Client: The target is the U6 snRNA-associated Sm-like protein LSm3: MTDVDTSGGSEPLDLIGLSLNENVFVKLRGGRELYGLLHAYDIHCSMVLGNVEETVFEYVEGSPKLEARKKKSEMLFVRGDSVILVTSNPPKRP

The starting binder is: SPAADGVVVFNVRKVKDNPAEDERTYEEMRRRIVAEGRPGIRFVFVVEGRAYLVPLADPFRFLDELYAQ

The two are predicted to dock like this:
Amino acid sequence: MTDVDTSGGSEPLDLIGLSLNENVFVKLRGGRELYGLLHAYDIHCSMVLGNVEETVFEYVEGSPKLEARKKKSEMLFVRGDSVILVTSNPPKRP
Amino acid sequence: SPAADGVVVFNVRKVKDNPAEDERTYEEMRRRIVAEGRPGIRFVFVVEGRAYLVPLADPFRFLDELYAQ
């Protein structure tokens, strides 16, 4: 029709579907980062992640600067409006 | 499905009543494409519930057209 194949539809997002039940990296607004198994997603970038490791930057008492803290969750729902990016193969080692 | 080494999905969300944040987001996406672009990496923009595969040859023209609206 006017919008054939994958242009402007949901098909390009299906590339992340190759990572269903595999780990993905998610960067959220506010500097938070997630690494976990991709159980589900939608066209708005909302996701259900499993075995999640979350990195949160916080001020900790006794520290003059932000420190990275790791948190774990067995299951996490991520609202798409908080997502900056999702990637299947992040080179995130500092 | 095509063989790809990875995919980066940007959630391109215009912030109501904050065009300065939209410009910052635009510049960040340009910066990430330059920094993370390599053969085998595919970029996808999600805009208001629609996903667009970004052409490797000219990703910035596509992005500029999206933000020209």

Consultant: Every structure and outcome here is a computed prediction, not a laboratory measurement.

Client: V9, in the binder's first strand, lies against target L13 and I16 and pairs with the backbone of V86. With V9F, does predicted binding go up, down or stay flat?

Consultant: Down. F9 keeps the pairing and touches target L15, I16 and V86, but leaves L13, while binder V7 loses I16. The ring is probably too bulky here. The starting design remains the template, the best so far, on which each variant is built.

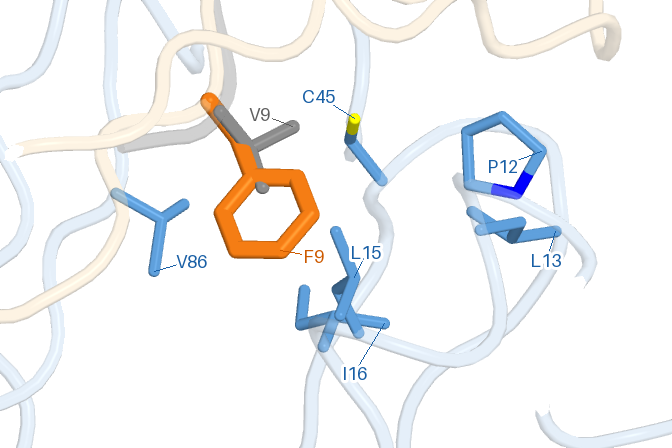
V9F near target L13, L15, I16 and V86, with the old side chain gray, the new one orange and target residues blue. The close-ups each come from a single predicted structure, whose polar contacts are dashed; the text goes by what most predictions agree on, which may be fewer bonds.

Client: A35 and E36, in the binder's first helix, have no stable target contacts. Does A35E+E36V make a weaker binder in the predictions?

Consultant: No, a much stronger one. E35 rests against target P91, and V36 grazes N89. Binder T25 and M29 also reach target I84, and binder R13 now hydrogen-bonds to target R29 through backbone. The helix seems better seated, though neither substitution can be credited alone. Both enter the template.

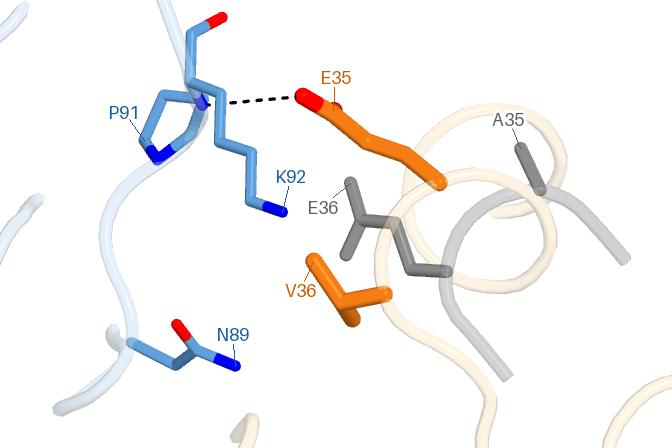
A35E+E36V beside target N89, P91 and K92.

Client: Binder loop residue A3 brushes target L18, and E35 rests on P91. Does A3V+E35F improve predicted affinity?

Consultant: No, it drops sharply. Neither new residue holds a target contact, and binder R32 also loses P91. Releasing that proline may be the cost, though the substitutions are not separated.

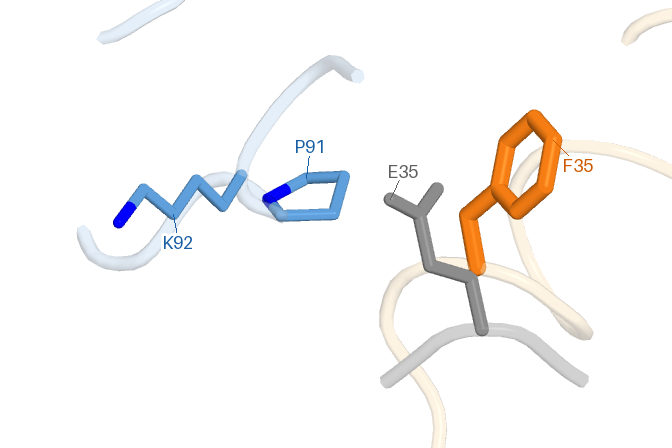
E35F with target P91 and K92.

Client: In the binder's first helix, E21 forms a salt bridge with target R29, while R32 touches L85 and P91 and hydrogen-bonds to the N89 backbone. Loop residue R38 skims N89. Is E21Q+R32V+R38D tolerated without loss of predicted affinity?

Consultant: No, affinity is lost. Q21 only grazes target R29, V32 keeps just L85, and D38 has no stable contact. Binder T25 gains a hydrogen bond to target R29, but that apparently cannot offset the lost charge pair and shorter reach.

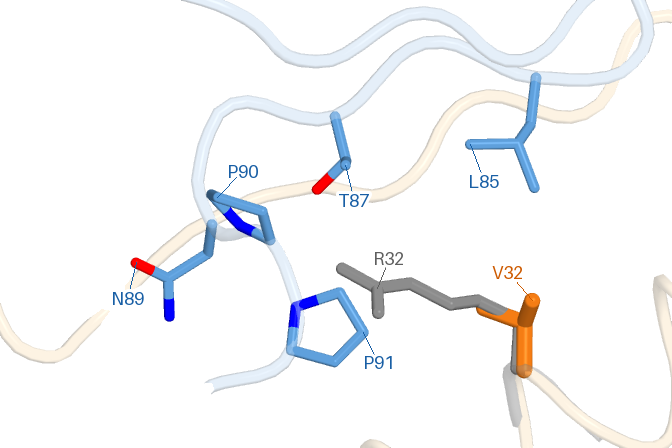
R32V with target L85, T87, N89 and P91.

Client: On the binder's first strand, F10 touches target L85, and N11 touches C45 and V83 while hydrogen-bonding to the G80 and V83 backbones. Binder loop residue R13 contacts target R29 and D81. Is F10L+N11L+R13Q predicted to strengthen or weaken binding?

Consultant: Weaken it greatly. L10 keeps target L85, and L11 still packs and pairs with I84, but the bonds to G80 and V83 vanish. Q13 bonds to target R29 but leaves D81, and binder V7 and V9 lose contacts. Leucine cannot replace asparagine's side-chain hydrogen bonds, a plausible part of this combined loss.

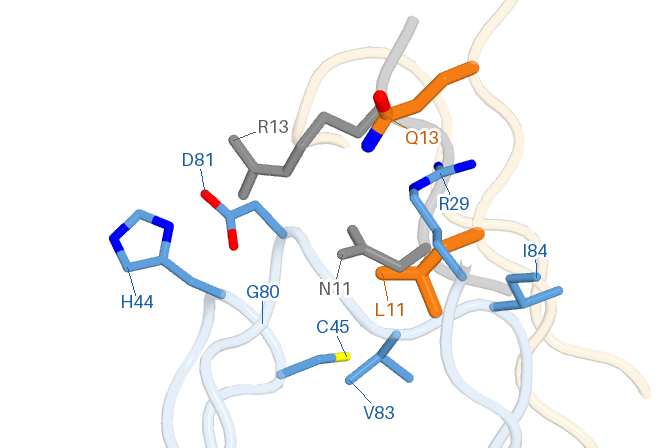
N11L+R13Q among target R29, C45, G80, D81 and V83.

Client: Binder loop residue I41 only skims target N89. For I41M, is predicted binding up, down or flat?

Consultant: Down. M41 sits more fully against target N89, and binder T25 gains a hydrogen bond to target R29. Those contacts do not explain the decline.

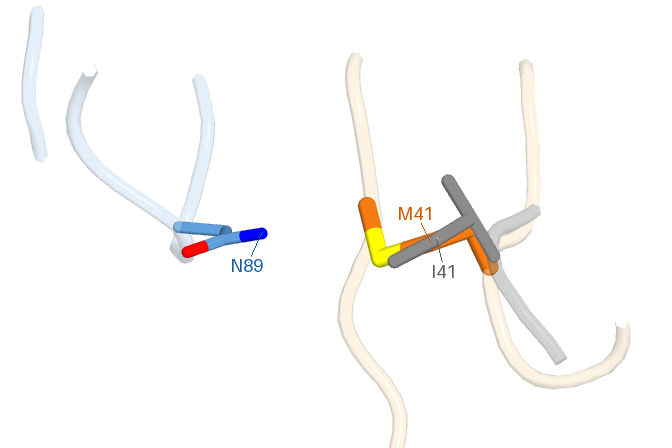
I41M next to target N89.

Client: A3, near the binder's N-terminus, has only its faint contact with target L18. Is A3P predicted to make a weaker binder?

Consultant: No, binding is essentially unchanged. P3 holds no target contact, and binder V7 and V8 shed some of theirs at little apparent cost. Position 3 seems peripheral, and the template keeps alanine.

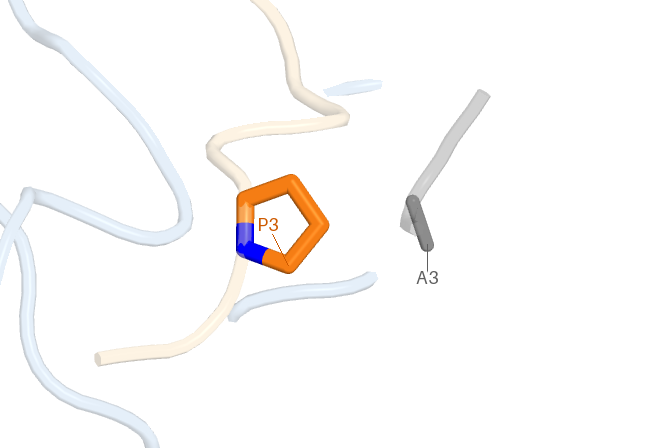
A3P, with the old binder laid onto the new pose and no target residue close enough to draw.

Client: Binder V15, in a loop, grazes target R29. Does V15I improve predicted affinity?

Consultant: No, it holds steady. The larger I15 lies against target R29, but a little more contact with a flexible arginine probably adds little. It is not carried forward.

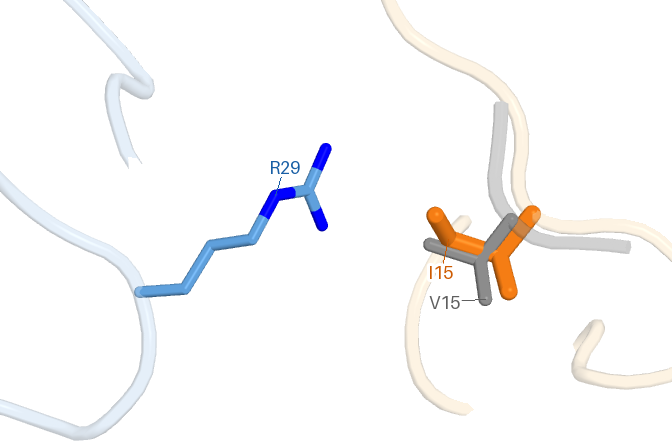
V15I beside target R29.

Client: Binder E21 pairs with target R29, E28 in the same helix touches target K27, and L53 in the third strand covers target P12. Do the predictions tolerate E21K+E28K+L53I without loss of affinity?

Consultant: No, the loss is severe, and no reliable binding arrangement emerges. Both lysines would face positive target residues, so repulsion is a reasonable suspect, although L53I may contribute.

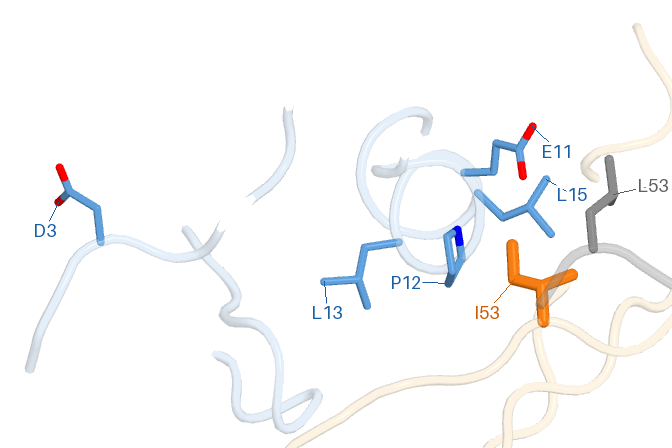
L53I near target P12, L13 and L15.

Client: In the template, binder V9 nestles among target L13, I16 and V86. Is V9Y predicted to strengthen or weaken binding?

Consultant: Weaken it greatly. Y9 hydrogen-bonds to the backbones of target L15 and I16, yet loses L13, while binder V7 loses I16 and its pairing with S88. As with phenylalanine, a large ring seems to disturb the neighboring strand contacts.

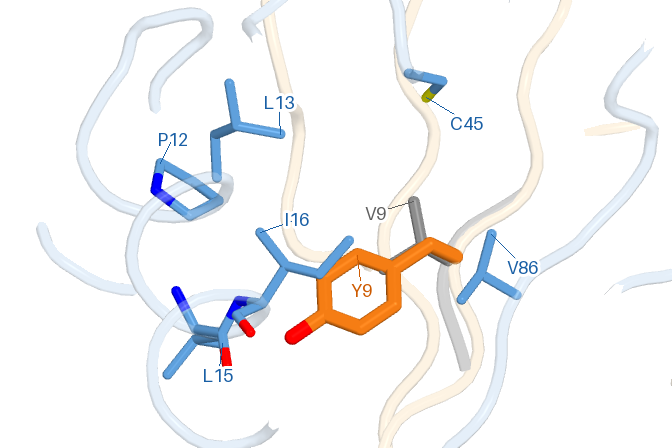
V9Y among target L13, L15, I16 and V86.

Client: Binder R32 spans target L85, P91 and the N89 backbone. Up, down or flat for predicted binding with R32N?

Consultant: Down. N32 keeps target L85 and hydrogen-bonds to K27, but gives up P91 and N89. The binder shifts, making some new backbone bonds while its V7 loses target I16 and S88. Like valine, asparagine is probably too short to span this site.

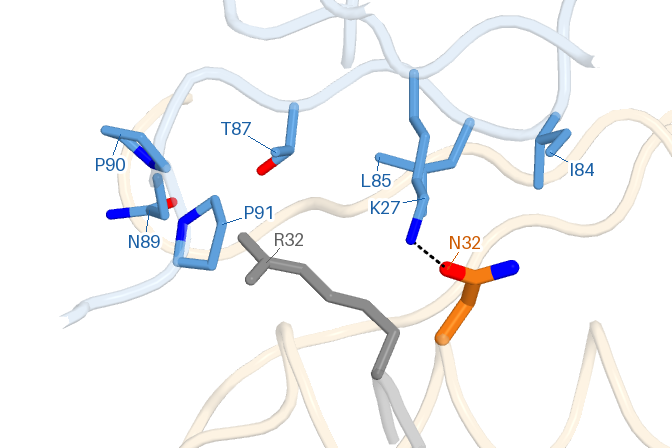
R32N with target K27, L85, N89 and P91.

Client: E28, on the binder's first helix, lies against target K27. Does E28R make a weaker binder in the predictions?

Consultant: Yes, far weaker, with no dependable pose to inspect. Placing a positive charge beside the target's lysine likely causes repulsion, which also fits the variant containing E28K.

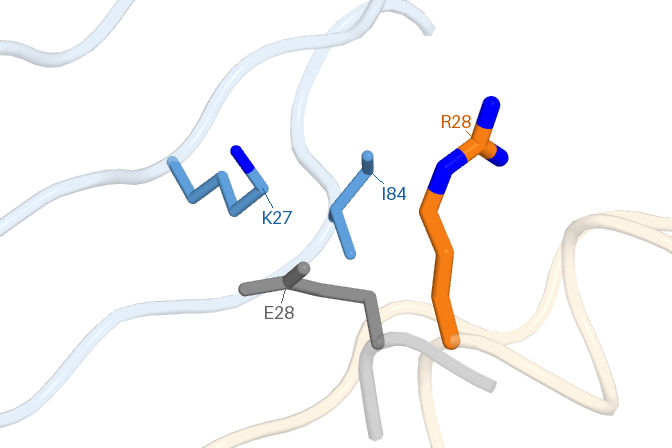
E28R near target K27 and I84.

Client: Binder A3 brushes target L18. In the third strand, R50 skims target G8, G9 and I43, and A51 pairs with the G9 backbone while touching P12 and L13. Does A3E+R50L+A51L improve predicted affinity?

Consultant: No, it falls steeply, and the complex has no trustworthy arrangement. Leucine might crowd the space that A51 occupies, but the three effects cannot be disentangled.

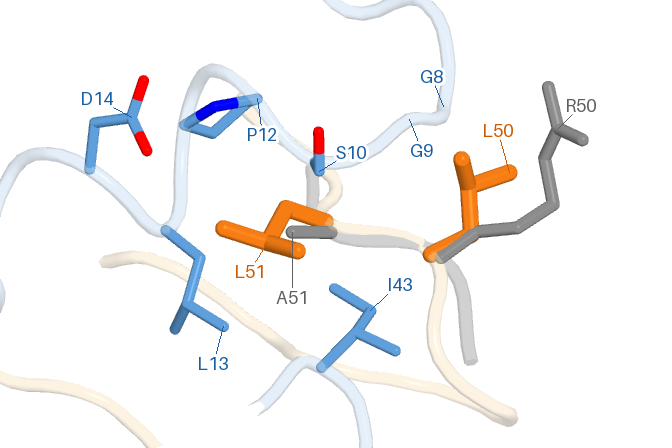
R50L+A51L, with the variant laid onto the earlier design's pose, near target G8, G9, P12, L13 and I43.

Client: Binder M29, in the first helix, touches target I84, and Y52, in the third strand, grazes target T6 and P12. Is M29F+Y52M tolerated without loss of predicted affinity?

Consultant: No, much is lost. F29 still touches target I84 and M52 reaches V4, but binder T25 loses I84 and V7 loses I16. The ring may unsettle the helix, though these modest changes do not fully explain so large a drop.

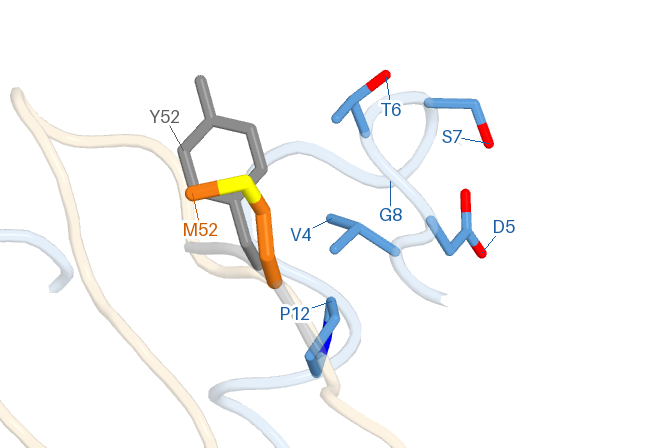
Y52M near target V4, T6 and P12.

Client: Binder E35 rests on target P91, I41 skims N89, and R50 lightly touches G8, G9 and I43. Is E35R+I41L+R50Q predicted to strengthen or weaken binding?

Consultant: Weaken it greatly, leaving no credible pose. Arginine at 35 would bring positive charge near target K92 and R93, which might be unfavorable, but either other substitution could be responsible.

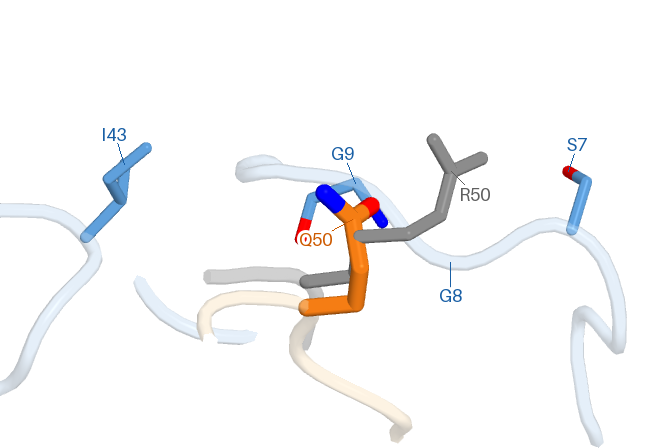
R50Q near target G8, G9 and I43.

Client: Binder R32 contacts target L85, P91 and the N89 backbone, while V36 and I41 each just brush N89. With R32Y+V36E+I41M, is predicted binding up, down or flat?

Consultant: Up. Y32 retains the arginine's contacts and adds packing and a hydrogen bond at target T87. The restored E36 touches target P91 and bonds to the K92 backbone, M41 lies against N89, and binder V8 gains L85. Tyrosine plausibly supplies both reach and a broad packing surface. Since I41M alone was unfavorable, the gain may come from the other two or from the combination. All three enter the template.

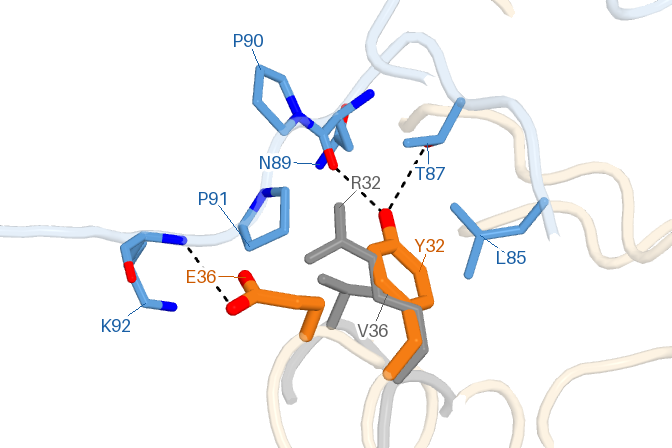
R32Y+V36E with target L85, T87, N89, P91 and K92.

Client: P59, in the binder's second helix, has no stable target contact. Is P59V predicted to make a weaker binder?

Consultant: No, a stronger one. V59 makes no stable contact either, although binder E28 now forms a salt bridge with target K27. Any effect is presumably indirect, and the contacts do not reveal how it arises. P59V joins the template.

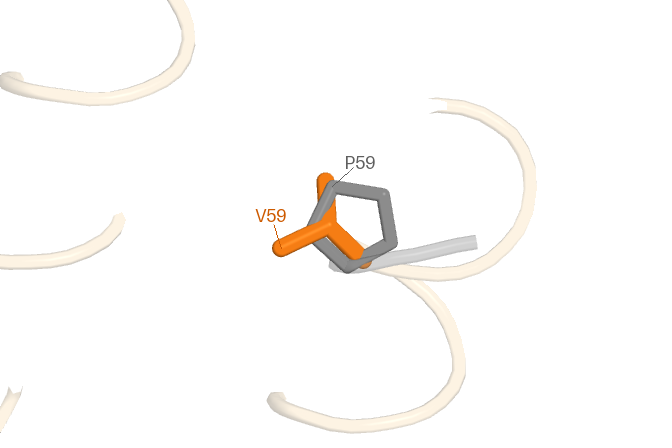
P59V, with no target residue close enough to draw.

Client: V46, in the binder's second strand, sits against target C45. Does V46P improve predicted affinity?

Consultant: No, it drops sharply. P46 loses target C45, the binder shifts, and its V7 loses I16 and S88. New contacts, including a salt bridge from binder E36 to target R93, do not compensate. Proline lacks a backbone NH and probably distorts the strand.

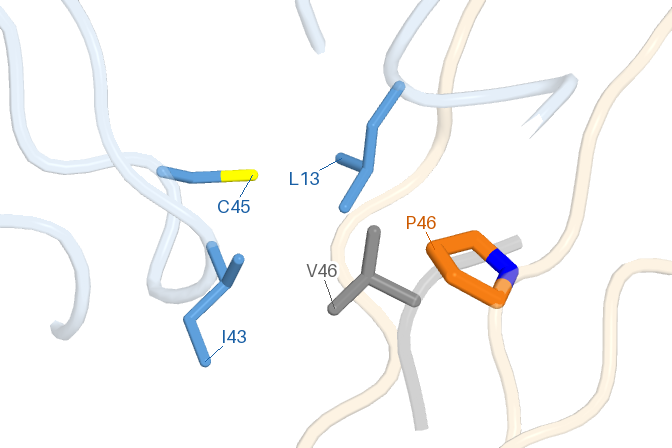
V46P near target L13, I43 and C45.

Client: Which design is best overall?

Consultant: The template carrying R32Y+A35E+I41M+P59V, with position 36 back at its original glutamate. Its modelled interface is confident, and it is predicted to bind far better than the start.

Its sequence is: SPAADGVVVFNVRKVKDNPAEDERTYEEMRRYIVEEGRPGMRFVFVVEGRAYLVPLADVFRFLDELYAQ

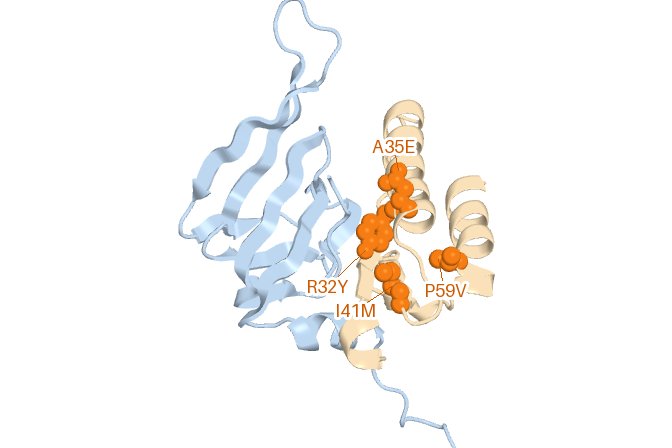
The whole final complex, with the target pale blue, the binder pale orange and side chains that differ from the start as orange spheres.

Client: What does this target want from a binder?

Consultant: The predictions favor a binder strand, V7 through N11, paired with the target backbone from I84 to S88. Position 9 suits compact valine rather than an aromatic ring. Asparagine at 11 offers hydrogen bonds to target G80 and V83, though it was never changed alone. Binder V44, V46, A51 and L53 supply nonpolar cover for the patch around target P12, L13, L15 and C45.

Along the binder's first helix, the predictions favor glutamates at 21 and 28, facing target R29 and K27, with T25 and M29 against target I84. Position 32 appears to need a long side chain that can hydrogen-bond and span target L85 to P91, and the best design uses tyrosine. That design also has glutamates at 35 and 36, near the target's basic tail, and valine at 59, away from the interface.

They disfavor rings at binder position 9, short side chains at 32, proline at 46, and positive charge facing the target's basic residues, most clearly at 28. Extra contacts alone do not ensure better predicted binding, especially when the first strand loses its hold.